The target was a TIGR00725 family protein: MERKKIIAVIGGSETDTPNLALAEKVGELIAQQGAILITGGMSGVMEAASRGAKRANGLVIGVLPTGDKESANPYVDIPIVTEMSHARNFIIARTCDCAIAIDGKYGTLSEIAFCLMCGIPVVGLNTWNIDAPIIRAQTADEAVAIAFSKTK

The starting minibinder was: SLSPAQTKRQARRAVRILDRLITSVRKLRAQAAKDGDAASFENPDQADRRLEGIRAVTREAARTGEFDMQAMIAVP

This is the structural model for those sequences.
Amino acid sequence: MERKKIIAVIGGSETDTPNLALAEKVGELIAQQGAILITGGMSGVMEAASRGAKRANGLVIGVLPTGDKESANPYVDIPIVTEMSHARNFIIARTCDCAIAIDGKYGTLSEIAFCLMCGIPVVGLNTWNIDAPIIRAQTADEAVAIAFSKTK
Amino acid sequence: SLSPAQTKRQARRAVRILDRLITSVRKLRAQAAKDGDAASFENPDQADRRLEGIRAVTREAARTGEFDMQAMIAVP
Repeated sequence: MERKKIIAVIGGSETDTPNLALAEKVGELIAQQGAILITGGMSGVMEAASRGAKRANGLVIGVLPTGDKESANPYVDIPIVTEMSHARNFIIARTCDCAIAIDGKYGTLSEIAFCLMCGIPVVGLNTWNIDAPIIRAQTADEAVAIAFSKTK
Repeated sequence: SLSPAQTKRQARRAVRILDRLITSVRKLRAQAAKDGDAASFENPDQADRRLEGIRAVTREAARTGEFDMQAMIAVP
């Protein structure tokens, strides 16, 4: 029996319009390929990716930093409350098969760190050029293709 | 779940990754300050403390074979 792939999208709660568009396209592509989208369930990159996945009738899990499921962005199907703050990203990293990081603000660095610590492949799209084992992609299509190639 | 020995091995690898990541972030931060663009790094001290805290918990896991989730949650 083969479980559906679970692809994480990580990125800041605030970002610019081009990165929001990239996140939305990434979420759409993940859903179109039959995978489950998992995010931190909040705003910005997380919300845009969730919106894109819903456009393609995908399933969206949000692992929230708070204890209030109503704090999730409106595109989350399954809100998981944690009250773990940023440490909930450890749950995301241990659940997903691969992560796509979009934009390079400081909050994104800790999310990347959790994934790398857990041995999860990380594909970077508009991320910082840092000394870490991140697989760089230049387009949403490329990022999703790489992510699926690294799962199983 | 991972055995204690597997956890120690994963944590040791993770510490090496965190060391490189922290060094890279500090270099980027120093270059931005030199260029007069420090404002582009919102809350850089908080980010450094967070990464250092994650590394500290991970170093302990490398020693004990167990991740302390209460300590991880307490990282600011």

Every structure and binding outcome here was predicted, not measured.

Once P76->L was made, the binder was predicted to grip the target more loosely than the starting design, which remained the working design. This C-terminal proline had only grazed target H86. The leucine candidate could not be placed reliably, a change that so faint a contact did not explain.

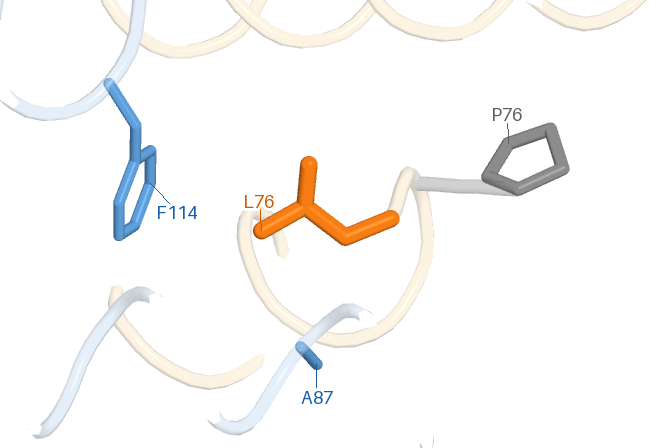
P76->L near target A87 and F114, with the old binder laid onto the new pose, the old side chain gray, the new one orange and target residues blue. Only one of the repeated predictions is pictured each time, with dashes for its possible hydrogen bonds; the text follows the consensus of the predictions, so the two can differ.

As for S24->K with R50->S, modelled binding was looser. In helix 1, S24 had rested against target I130 and D131, hydrogen-bonding to the latter's backbone, while R50 in helix 2 lay against target H86 and S110. No dependable pose emerged. Crowding by lysine or the loss of arginine's reach could have been responsible.

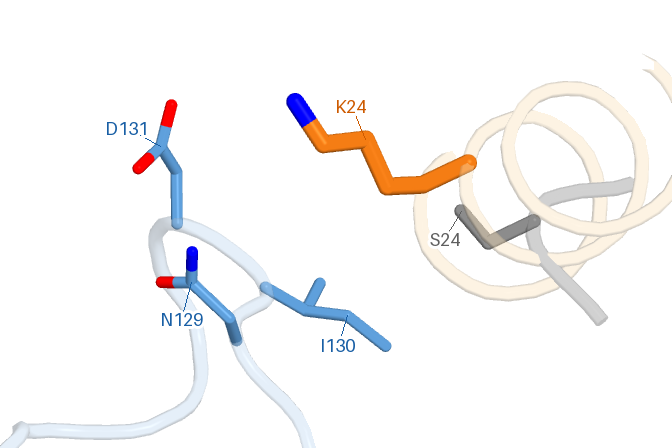
S24->K beside target N129, I130 and D131.

The binder with L21->R was expected to bind far less avidly than the working design. L21, in helix 1, had packed against target A113 and I130. Arginine brought a long, charged side chain to this nonpolar patch, probably explaining why the candidate found no settled position.

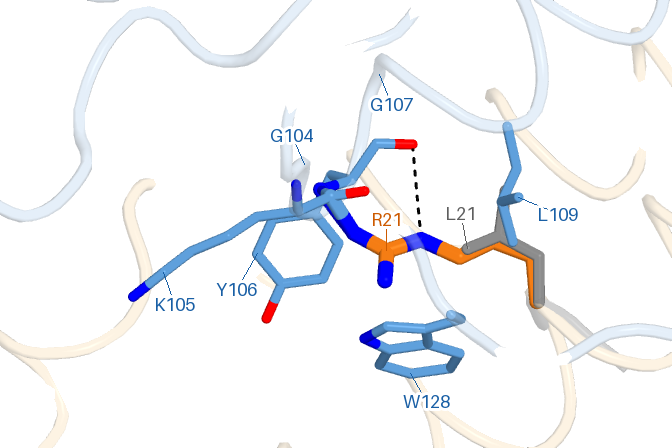
L21->R near target K105, Y106, L109 and W128, with the old binder laid onto the new pose.

The I73->M variant was a weaker predicted binder. Both side chains reached target M84 from helix 3, so the contacts did not explain the decline, though the more flexible methionine may have cost more to hold in place.

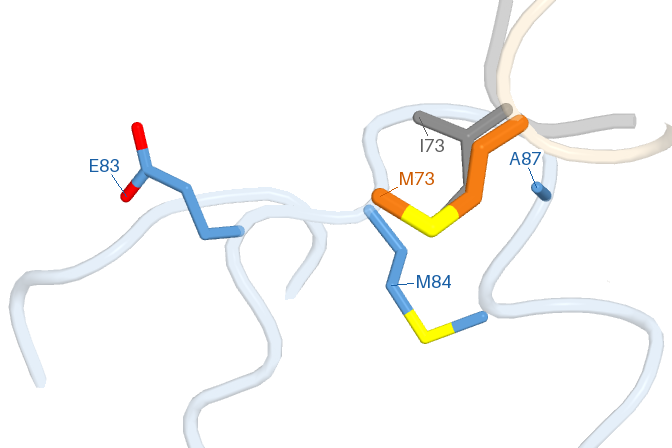
I73->M beside target E83, M84 and A87.

I17->T made for an essentially unchanged binder in the prediction and was not kept. Threonine preserved this helix 1 contact with target L116 and added P133. Elsewhere, binder L18 reached target A113, while binder R20 stopped packing against target D131. The position appeared to tolerate a smaller, more polar residue.

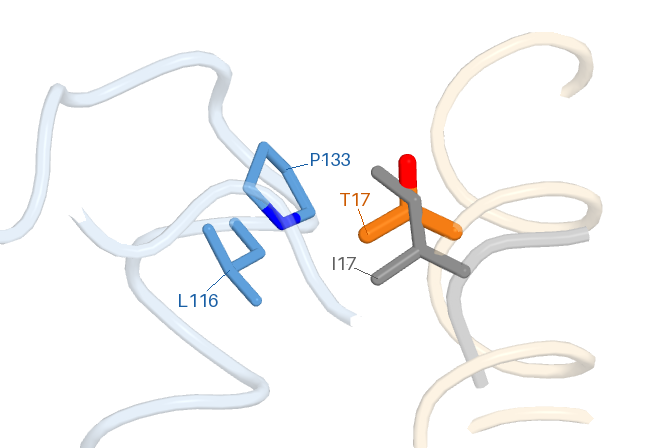
I17->T with target L116 and P133.

Once E42->Y and I54->H were made in helix 2, the computed grip was far looser. E42 had scarcely met target Y106, whereas I54 had nestled against target S110, F114 and M117. The new pose was uncertain. A polar ring in that largely hydrophobic site seemed the likelier cause, but neither substitution was tested alone.

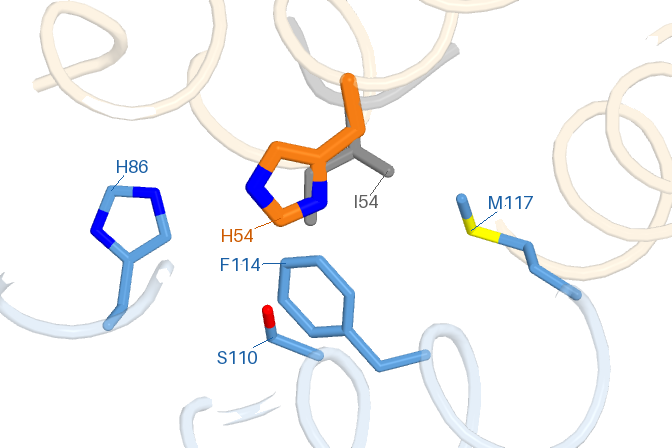
I54->H among target H86, S110, F114 and M117.

In the case of L18->T, predicted binding was looser. Leucine had extended from helix 1 onto target M117, and the threonine candidate had no reliable pose. A shorter, hydroxyl-bearing side chain probably covered the methionine less well.

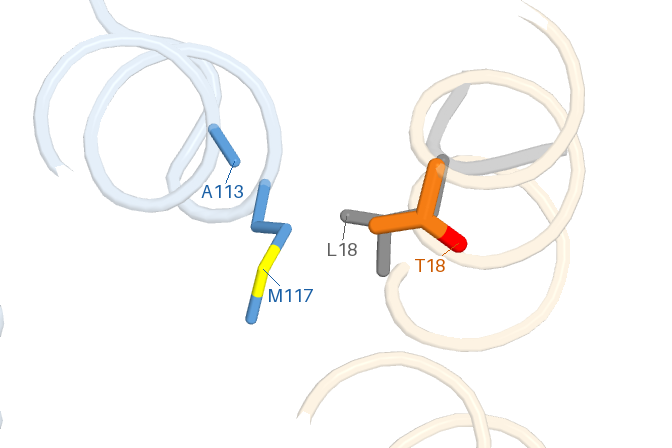
L18->T near target A113 and M117.

The binder with L51->I and I54->V was expected to bind far less avidly. On helix 2, L51 had met target L109, and I54 had met target S110, F114 and M117. Although both stayed hydrophobic, no convincing complex formed, suggesting that side-chain shape or length mattered at one or both positions.

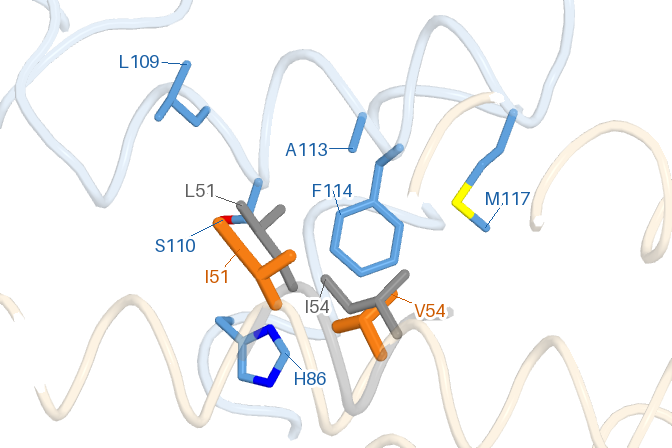
L51->I and I54->V facing target L109, S110, F114 and M117.

The variant combining L28->F and R50->T was a weaker binder in the model. Phenylalanine kept the helix 1 contact with target W128 and added I130, while threonine retained target H86 but lost S110. Shortening R50 may have outweighed the extra packing, although the two effects were not separated.

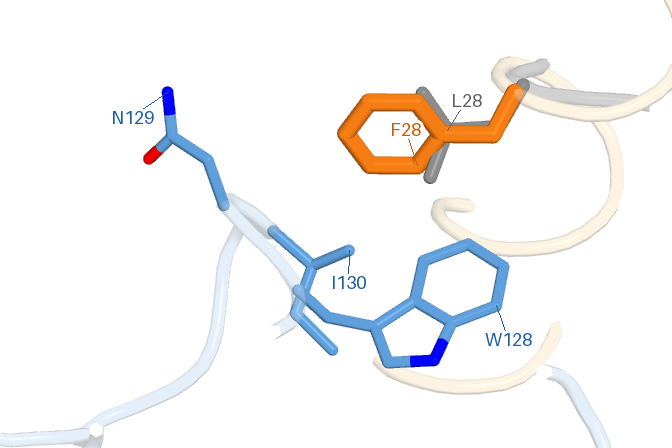
L28->F beside target W128, N129 and I130.

Q46->R made for a better predicted binder, which became the working design. Neither residue at this helix 2 position touched the target consistently, though binder M69 gained packing against target M84. The added positive charge may have acted indirectly, but the contacts left the cause open.

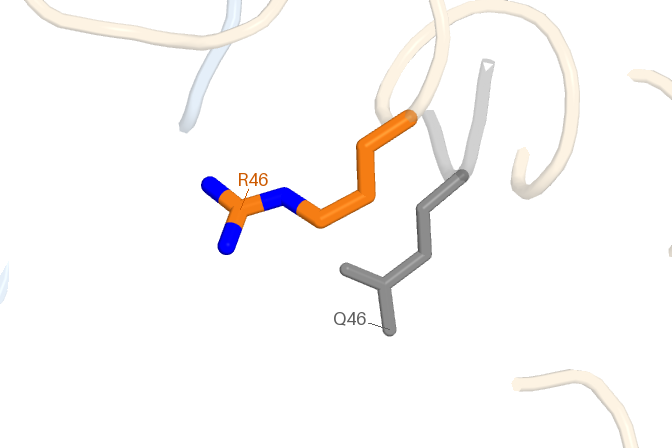
Q46->R, with no target residue close enough to be drawn.

Once R50->H was made, the binder was predicted to grip far more loosely than the new working design. Arginine had lain along target H86 and S110, whereas histidine left the pose unresolved. Like serine and threonine before it, histidine is shorter and mostly uncharged, so reach, charge or both probably mattered.

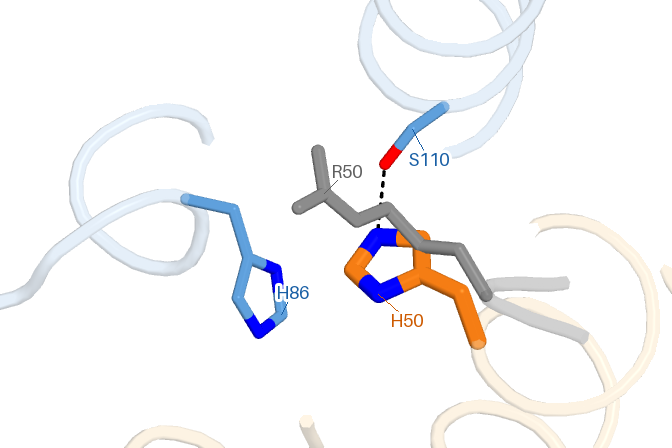
R50->H with target H86 and S110.

For R13->M with M72->G, modelled binding was far looser. From helix 1, R13 had hydrogen-bonded to the backbone of target L116 and M117. From helix 3, M72 had packed against target F114 and bonded through its own backbone to target H86. The candidate had no trustworthy pose, plausibly from losing arginine's hydrogen-bond donors, methionine's bulk or, with glycine, helix stability.

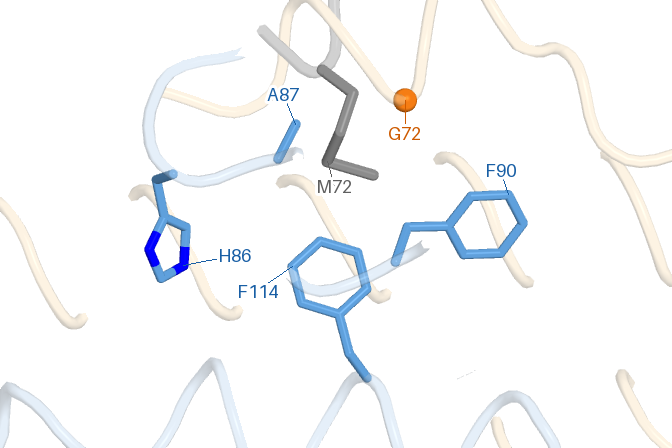
M72->G near target H86, A87, F90 and F114.

The binder with L28->K and M72->F was expected to bind far less avidly. Lysine met target Y106 in place of W128. Phenylalanine kept target F114 and added A87, but the backbone hydrogen bond to target H86 disappeared, as did binder M69's contact with target M84. Either the new charge or the rigid ring could have disturbed the fit.

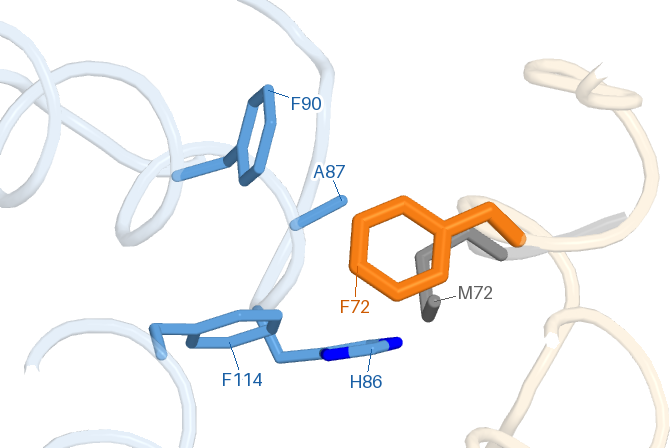
M72->F among target H86, A87, F90 and F114.

The L18->K variant was a far weaker predicted binder. Where leucine had covered target M117, lysine gave no well-defined complex. Together with the threonine result, this suggested that the site needed a nonpolar partner and tolerated charge especially poorly.

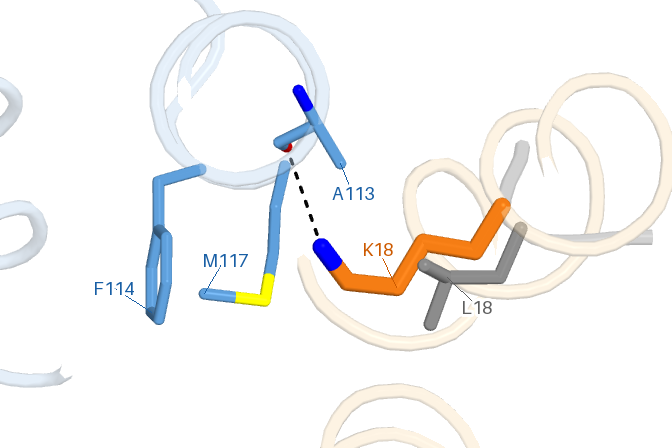
L18->K beside target A113, F114 and M117.

I17->A left computed binding about the same and was not carried forward. Like threonine, alanine touched target P133 as well as L116. Binder L18 moved from target M117 to A113, binder Q10 bonded to the backbone of target C118, and binder R20 reached target A132. Meanwhile, binder L51 and I54 lost target L109 and H86, respectively. These shifts may have cancelled out.

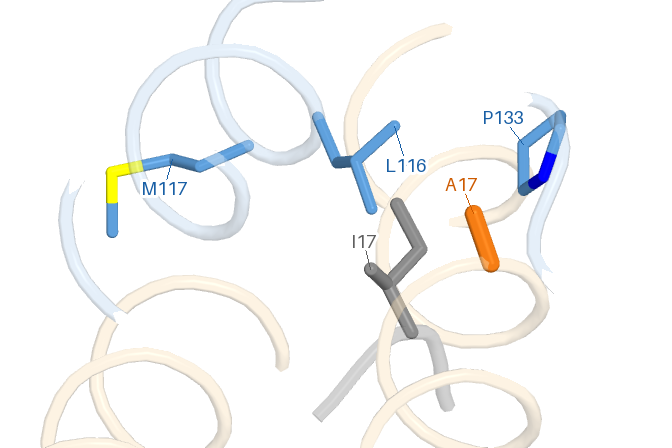
I17->A with target L116, M117 and P133.

Once R13->K and M69->F were made, the predicted grip loosened. Lysine kept the charge but lost arginine's hydrogen bonds to the backbone of target L116 and M117. In helix 3, phenylalanine held target F90 but gave up M84. Either loss could have accounted for the result.

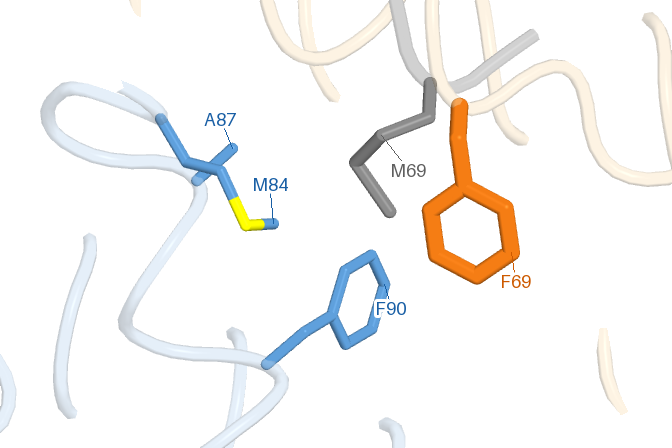
M69->F near target M84, A87 and F90.

As for A14->R with D19->T, modelled binding was tighter, and both helix 1 substitutions joined the working design. Arginine retained alanine's packing against target M117 and added a hydrogen bond to its backbone. Position 19 made no lasting contact before or after. Binder I17 and L18 gained target P133 and A113, respectively, and binder L21 traded target A113 for a backbone hydrogen bond with D131. Binder V25 and I54 lost target Y106 and H86, respectively. The arginine bond was a plausible contributor, but its effect was not isolated.

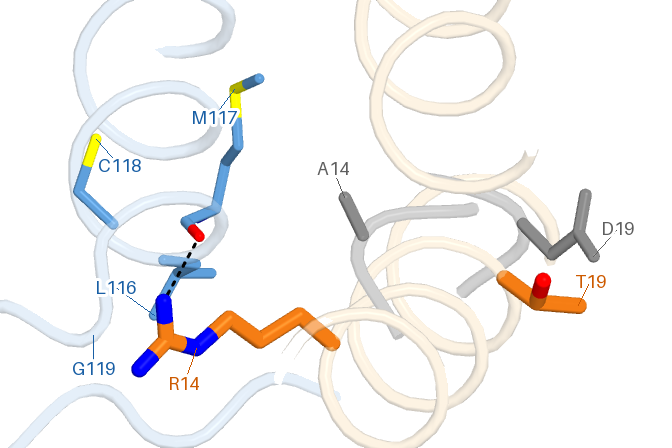
A14->R and D19->T with target L116, M117, C118 and G119.

The binder with P44->N was expected to bind far more avidly and became the working design. Proline had met target Y106 from helix 2, while asparagine met target W128 in a shifted pose. Binder N43 and R13 gained hydrogen bonds to the backbones of target G104 and M117, respectively. Binder L21 returned to target A113, and the contacts just acquired by binder I17, L18 and L21 lapsed. Removing proline's backbone constraint may have let the helix settle more favorably.

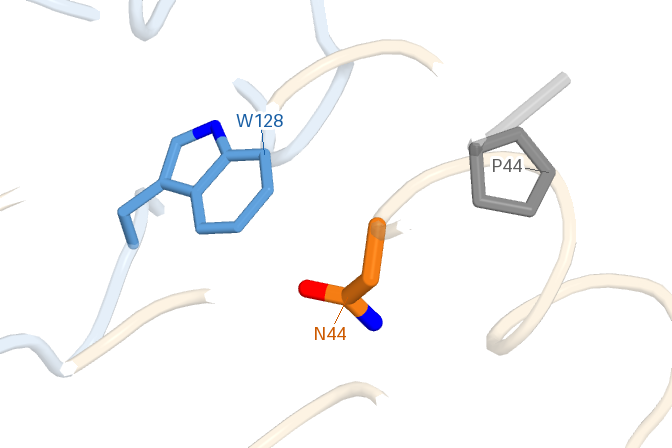
P44->N beside target W128, with the old binder laid onto the new pose.

The V25->F variant was a far weaker predicted binder and was set aside. Valine in helix 1 had only brushed target L109, W128 and I130, whereas phenylalanine pressed against target Y106, L109 and W128. Binder L21 and S24 gained packing, and binder N44 bonded to target Y106. However, binder N43 lost its bond to target G104 and its packing against K105, and binder R13 lost its bond to target M117. The larger ring probably pushed the binder out of its favorable seating.

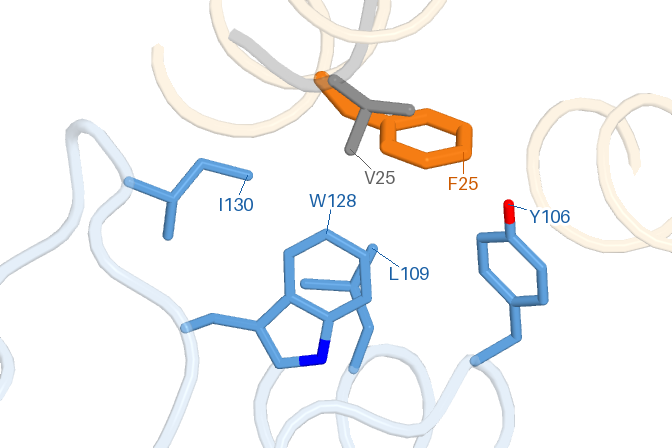
V25->F among target Y106, L109, W128 and I130.

The best design carried A14->R, D19->T, P44->N and Q46->R, had a confidently modelled interface, and was predicted to bind far better than the start: SLSPAQTKRQARRRVRILTRLITSVRKLRAQAAKDGDAASFENNDRADRRLEGIRAVTREAARTGEFDMQAMIAVP

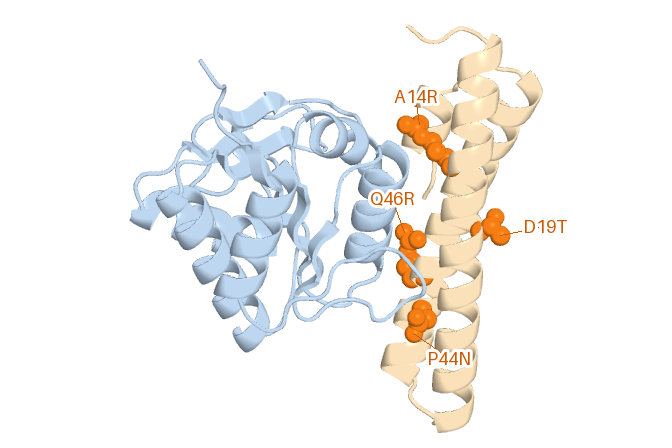
The final complex, with the target pale blue, the binder pale orange and side chains that differ from the start as orange spheres.

The predictions favored a closely fitted hydrophobic core: binder L18 on target M117, L21 on target A113, L51 on target L109, and I54 on target H86, F114 and M117. Binder M69, M72 and I73 covered the target's M84, F90 and F114 patch, while binder L28 met target W128. The preferences at binder positions 28, 51, 54, 69 and 72 rested only on paired substitutions.

Around that core, they favored arginines at binder positions 13 and 14 bonding to the backbone of target M117, a small S24 and a salt-bridging R20 at target D131, and a long R50 reaching target H86 and S110. Asparagine was preferred to proline at binder position 44, with neighboring N43 bonding to the backbone of target G104 and Y106. Arginine was preferred at position 46, where it finally lay against target Y106, while position 17 tolerated smaller residues. The predictions argued against polarity at binder position 18, positive charge at 18 or 21, a shorter residue at 50, and aromatic bulk at 25, even when it added packing.